Student: A lone tyrosine stands out among the residues of this site, on a DUF3990 domain-containing protein from Adlercreutzia.

The target is: MKLFHGSNTVVDRPDVARSRDRLDFGRGFYLTSVKKQAELWARRKAMRAGGRPLVNVYDFTEGDVSGNVLVFEQNDREWVEFVCSCRRGESQDEGFDLIAGGVADDQVYRAVDLYYKGLWTLDRTIEELSFYDRNDQYCFKSQPFLDRTLVFEEAYEVTQ

The starting minibinder is: MEFSSFFVFSSFAEYRLSRKLKARGLSPEQIRRVLEEVSRRGLSFRDMLREGNPELERLVARVR

The two are predicted to dock like this:
Amino acid sequence: MKLFHGSNTVVDRPDVARSRDRLDFGRGFYLTSVKKQAELWARRKAMRAGGRPLVNVYDFTEGDVSGNVLVFEQNDREWVEFVCSCRRGESQDEGFDLIAGGVADDQVYRAVDLYYKGLWTLDRTIEELSFYDRNDQYCFKSQPFLDRTLVFEEAYEVTQ
Amino acid sequence: MEFSSFFVFSSFAEYRLSRKLKARGLSPEQIRRVLEEVSRRGLSFRDMLREGNPELERLVARVR
Repeated sequence: MKLFHGSNTVVDRPDVARSRDRLDFGRGFYLTSVKKQAELWARRKAMRAGGRPLVNVYDFTEGDVSGNVLVFEQNDREWVEFVCSCRRGESQDEGFDLIAGGVADDQVYRAVDLYYKGLWTLDRTIEELSFYDRNDQYCFKSQPFLDRTLVFEEAYEVTQ
Repeated sequence: MEFSSFFVFSSFAEYRLSRKLKARGLSPEQIRRVLEEVSRRGLSFRDMLREGNPELERLVARVR
């Protein structure tokens, strides 16, 4: 399957060690299966850090490569609590090679942030999240797993 | 009985098979039983993803 990474550089050799911590699923290399979402990430990165908005395209060829794979099927209580824990720098993400689940766009991010700040209850946050389009993210957390499963194909510049 | 909204898999191929079985209308319990049996028999989850795999069809028949 194809996965996309929005950036301001060509990332032909992803390196999980270069990631910031305290992200939605903790430290790792983040991709989406949604091309439009990766293009948004690329534009946001270029606006914030300069350079050109680029989308890196990878083939995720996955056989029986062994690894601990965590999947959130919905942006529900477990997803919100896990994301908030990772954003606090807690270690709930440790021991996984790949974490997949929903991604917060600007409005979903705002809802999670209101919950994190104690301004919304968990139930209110979950209700609000049900109104947004589901986008995904795949966080590759271990370099050996990434190297065995993810193959760089190309990069292209976002024109809008 | 409460169902978790998240799942831990031993590979991404195992996750992909779970999604294929869900699309075929299997219940969460039926899916769990198939995945456990594939693992117990040492079968390849990748091979189970192939269209018309006769071993998968036998396992699905056993849980329905």

How do they meet?

Tutor: The tyrosine is the target's Y138, touched by binder F12. Binder residues 7 to 10 pair with target G67, V69 and V71 through backbone hydrogen bonds. All structures and outcomes here come from computation, not measurement.

Student: Taking each swap in the binder against the running best, what does F7→E do?

Tutor: It comes out ahead in the prediction and is carried forward. Either residue bonds to target V71 through the strand's backbone, so the contacts leave the gain unexplained.

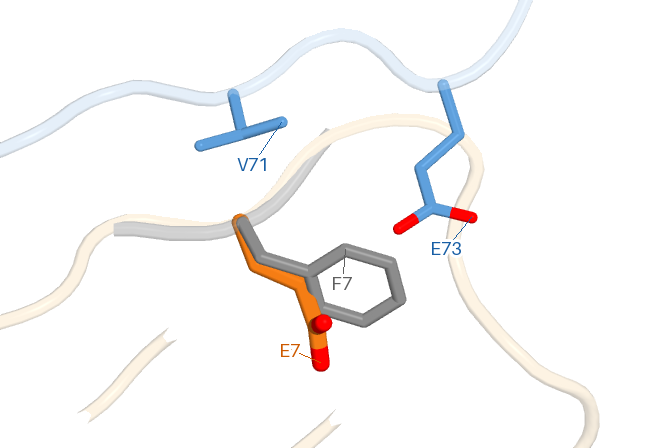
F7→E near target V71 and E73, with the old side chain gray, the new one orange and target residues blue. The close-ups each come from a single predicted structure, whose polar contacts are dashed; a bond that most other predictions lack is treated as absent in the text.

Student: And F12→M, in the first helix?

Tutor: That is a predicted loss. The ring lies against target M1, F60, E62, L98 and Y138, whereas methionine meets L70, F82 and F96 in a different pose. A flexible chain may anchor that largely hydrophobic patch less well.

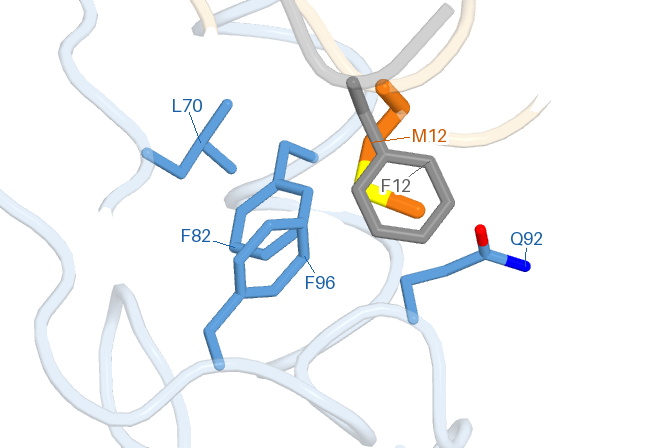
F12→M near target L70, F82, Q92 and F96, with the old binder laid onto the new pose.

Student: What about E7→I?

Tutor: It is inferior by the score. Isoleucine generally suits strands and keeps the bond to target V71, but binder S5 loses its hydrogen bond to target E78, which may contribute.

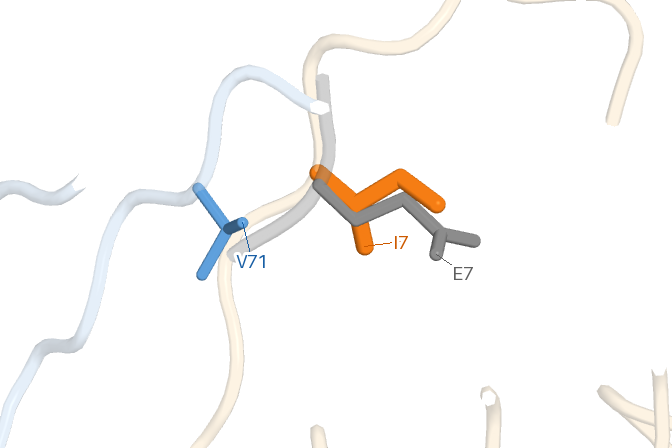
E7→I beside target V71.

Student: R19→E in the first helix, with F45→W in the third?

Tutor: The pair is predicted to weaken binding. Position 45 keeps its backbone bond to target D64. R19 only grazes target E73, but glutamate puts like charges together there. Repulsion is plausible, though neither swap is isolated.

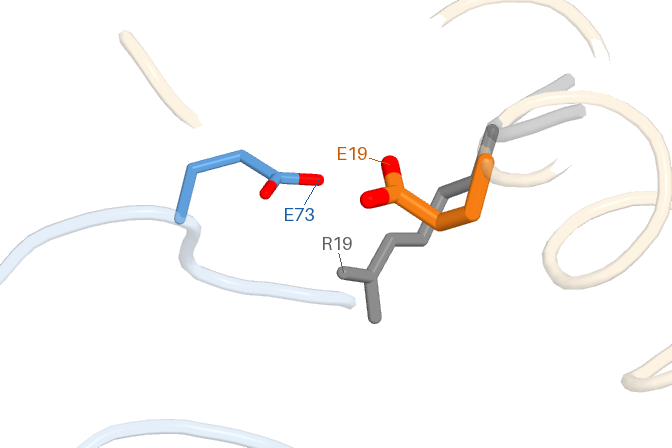
R19→E beside target E73.

Student: Suppose F45→W accompanies F9→I instead?

Tutor: That brings a large predicted loss, with no reliable placement of the binder. In the running best, strand residue F9 bonds to target V69's backbone and rests against V71. The previous variant still docks with W45, so suspicion falls on removing F9's ring.

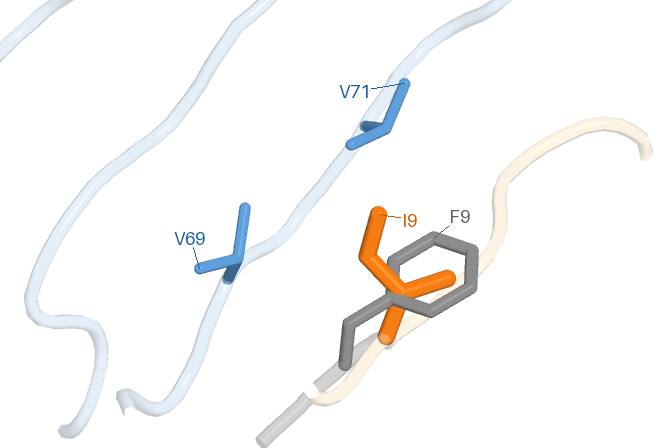
F9→I near target V69 and V71.

Student: How does E7→W fare?

Tutor: It comes out behind in the prediction. The backbone bond to target V71 persists, and the bigger ring finds no new partner. The contacts offer no clear cause.

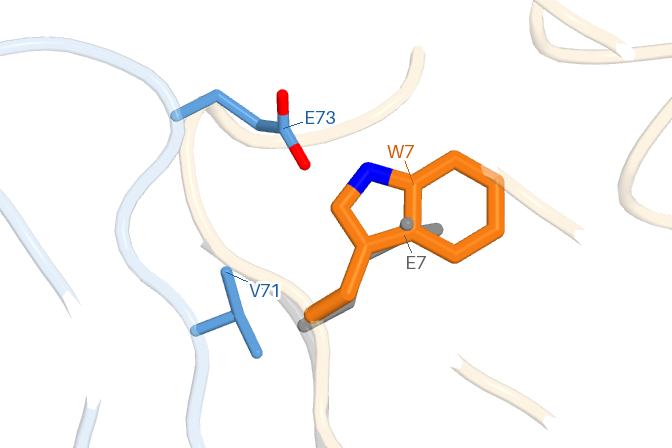
E7→W near target V71 and E73.

Student: F6→M in the loop before the strand, plus F12→Y and F45→V?

Tutor: Together they are predicted to be tolerated, about level with the running best, which stays. M6 adds target F82 to the existing L70, F72 and E78 contacts. Y12 hydrogen-bonds to target Y138 but leaves L98, while V45 loses target D64 and binder R46 loses G63. Gains and losses may cancel.

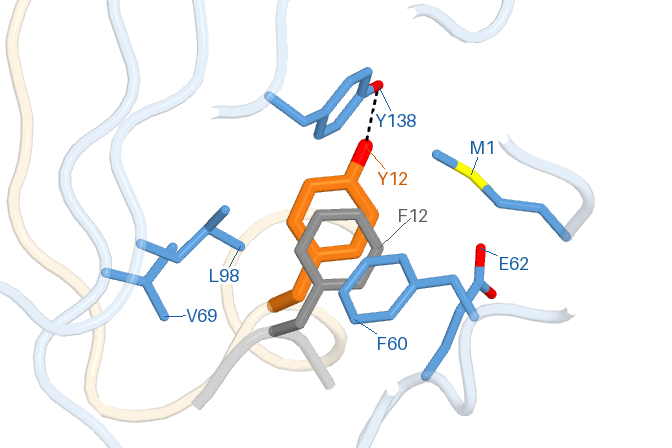
F12→Y among target M1, F60, E62, V69, L98 and Y138.

Student: What of E7→D, S11→N and F12→L?

Tutor: This variant is inferior by the score, and its pose changes. Position 7 pairs with target G67 and V69 instead of V71, loop residue 11 moves from target D64 to E78, and L12 leaves the Y138 patch for F82, Q92 and F96. That echoes the earlier removal of the ring, though three swaps share responsibility.

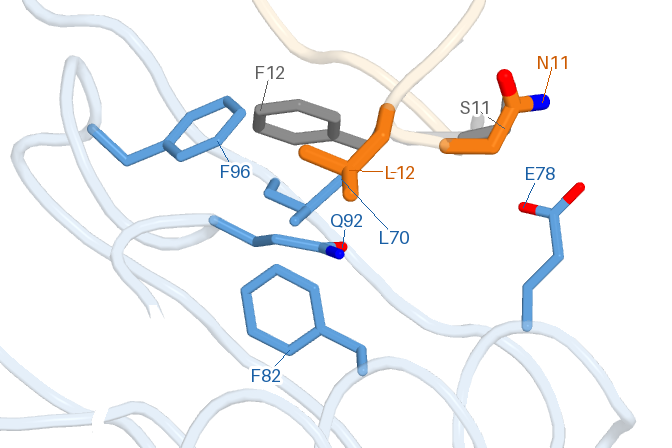
F12→L and S11→N near target L70, E78, F82, Q92 and F96, with the old binder laid onto the new pose.

Student: And F12→M with R62→A, in the binder's last helix?

Tutor: The prediction is a loss. Neither residue at binder position 62 holds onto the target, and M12 shifts to target F82 and F96. F12→M alone also changes the pose, making it the likelier cause.

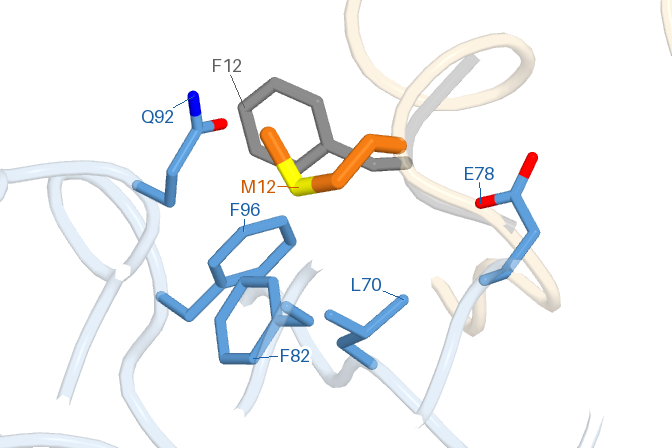
F12→M near target L70, E78, F82, Q92 and F96, with the old binder laid onto the new pose.

Student: What happens with Y15→W, in the first helix?

Tutor: It is predicted to be severely damaging. Tryptophan keeps tyrosine's contact with target V71 and adds a hydrogen bond to E73, while binder F12 loses target L98. Perhaps the extra bulk disturbs the helix's fit.

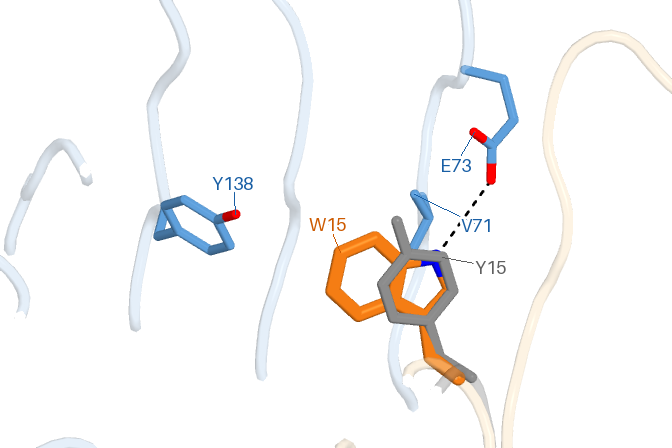
Y15→W near target V71, E73 and Y138.

Student: And E7→L?

Tutor: The prediction is essentially unchanged, so E7 stays. Leucine keeps the bond to target V71 and touches E73. Binder F12 loses target L98 here too, so that contact alone hardly explains W15's result.

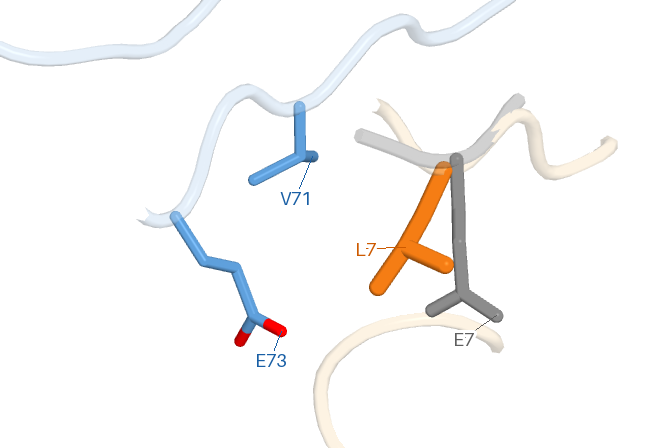
E7→L near target V71 and E73.

Student: What about M1→N at the binder's tip, with R46→E in the third helix?

Tutor: They give a predicted gain, and both are kept. Position 1 has no lasting target contact either way. E46 still touches target G63 and adds a backbone bond to D64, despite their like charges. Binder A13 now meets both and bonds to G63's backbone. A closer fit to this loop may help, but neither swap earns separate credit.

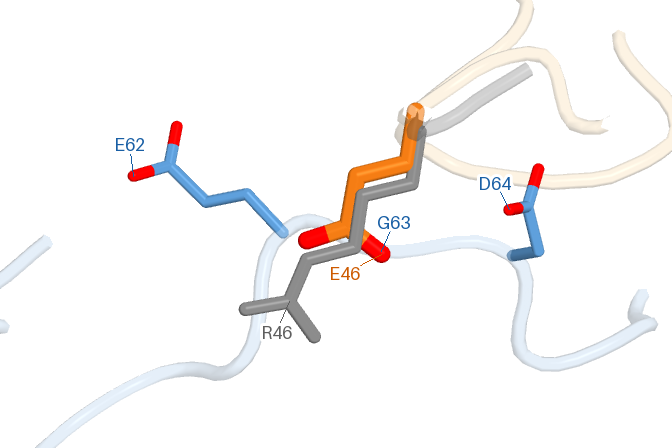
R46→E near target E62, G63 and D64.

Student: How does F6→P do?

Tutor: It is predicted to be tolerated, with no real gain, and is not adopted. Proline covers target L70, F72 and E78 as phenylalanine does, so an aromatic ring seems unnecessary. Binder S5 loses its backbone pairing with target E73, and binder R16 its bond to target E62.

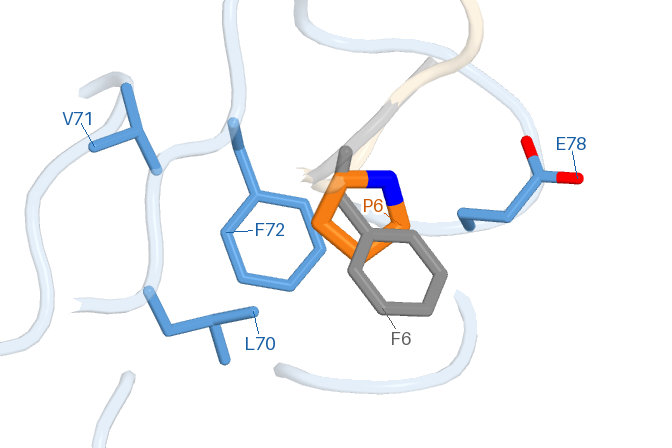
F6→P near target L70, V71, F72 and E78.

Student: E2→L near the tip, with F12→W?

Tutor: The pair is level by the score, so the running best stands. Position 2 stays out of steady contact. W12 extends phenylalanine's reach to target V69 and A100 and hydrogen-bonds to E62, while binder R16 loses its bond there. More contacts need not mean a better prediction.

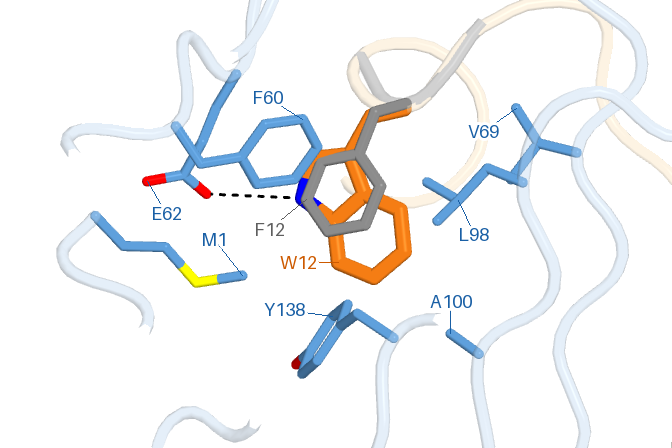
F12→W among target M1, F60, E62, V69, L98, A100 and Y138.

Student: What about F9→G with F12→L?

Tutor: They come out far behind in the prediction, with no dependable docking. The rings that meet target V71 and the Y138 patch both disappear, and glycine may loosen the strand. Their shares cannot be separated.

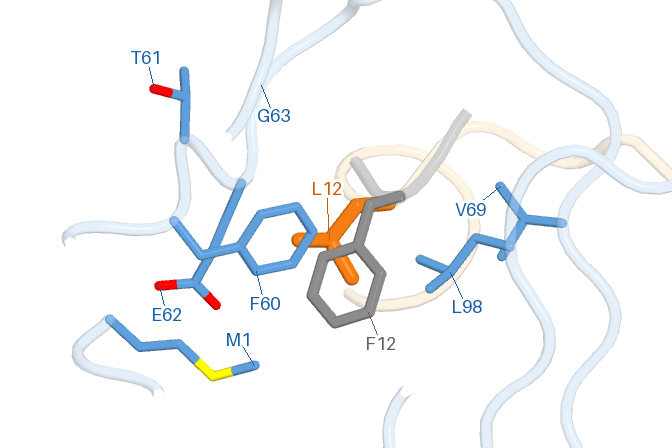
F12→L near target M1, F60, T61, E62, G63, V69 and L98, with the variant laid onto the earlier pose.

Student: And F6→P and F12→W, with S39→R in the second helix?

Tutor: The combination is predicted to be advantageous, and all three carry forward. P6 retains F6's partners, W12 keeps F12's except target E62, and position 39 remains without a steady partner. Elsewhere, binder F45 settles against target D64 as S11 leaves it, and binder S5 gives up target D76 and alters its bond to E73. These mixed changes single out no cause.

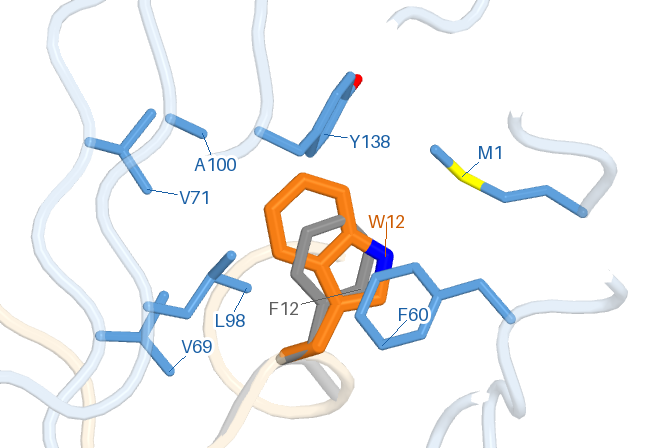
F12→W near target M1, F60, V69, V71, L98, A100 and Y138.

Student: What does Y15→V do?

Tutor: It is superior by the score and is kept. Valine still touches target V71 but gives up tyrosine's contact and hydrogen bond with E73. Binder W12 gains target E62 and V69, and binder S11 replaces F45 in leaning on target D64. A smaller side chain may let the helix settle, consistent with tryptophan's large predicted loss here.

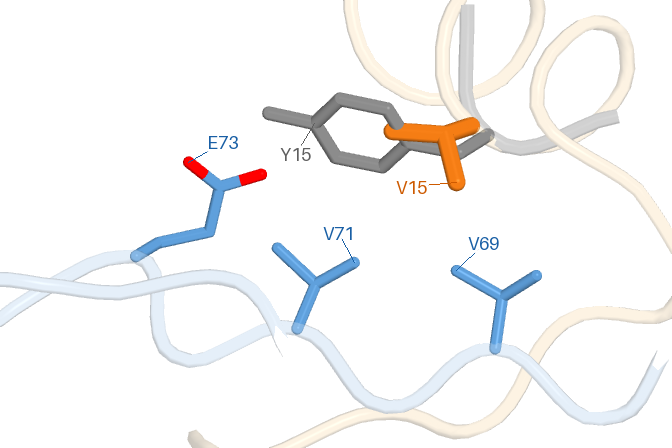
Y15→V near target V69, V71 and E73.

Student: Which design is best overall?

Tutor: This last one, far ahead of the start in the prediction and with a confidently modelled interface. It carries M1→N, F6→P, F7→E, F12→W, Y15→V, S39→R and R46→E.

Its sequence is: NEFSSPEVFSSWAEVRLSRKLKARGLSPEQIRRVLEEVRRRGLSFEDMLREGNPELERLVARVR

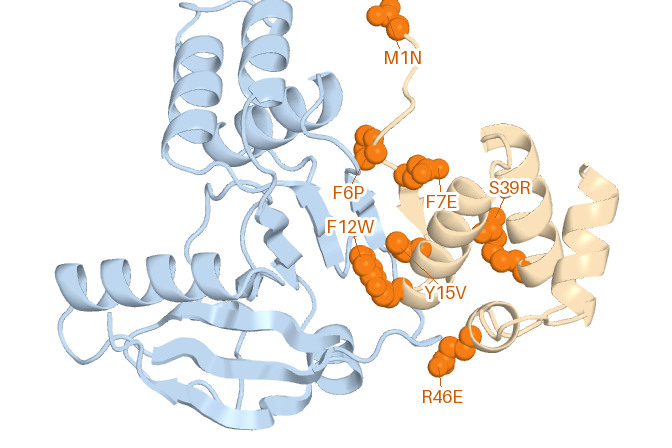
The final complex, target pale blue and binder pale orange, with side chains that differ from the start as orange spheres.

Student: So what does this target want from a binder?

Tutor: The predictions favor a strand paired with target G67, V69 and V71, with binder V8 against target F96 and F9 against V71. They favor an aromatic residue at binder position 12 for the patch around target F60, L98 and Y138, and a small hydrophobic one at 15. Glutamate or leucine suits position 7, and phenylalanine or proline can cover target L70 and F72 from position 6.

Around that core, the final model has binder R16 and R19 in salt bridges with target E62 and E73, while binder A13 and residues 44 to 46 hold the target's G63–D64 loop.

The predictions argue against methionine at binder position 12, tryptophan at 15, and isoleucine, tryptophan or phenylalanine at 7. Leucine at 12, replacing F9 and an acid at 19 also look unfavorable, though those appear only alongside other swaps.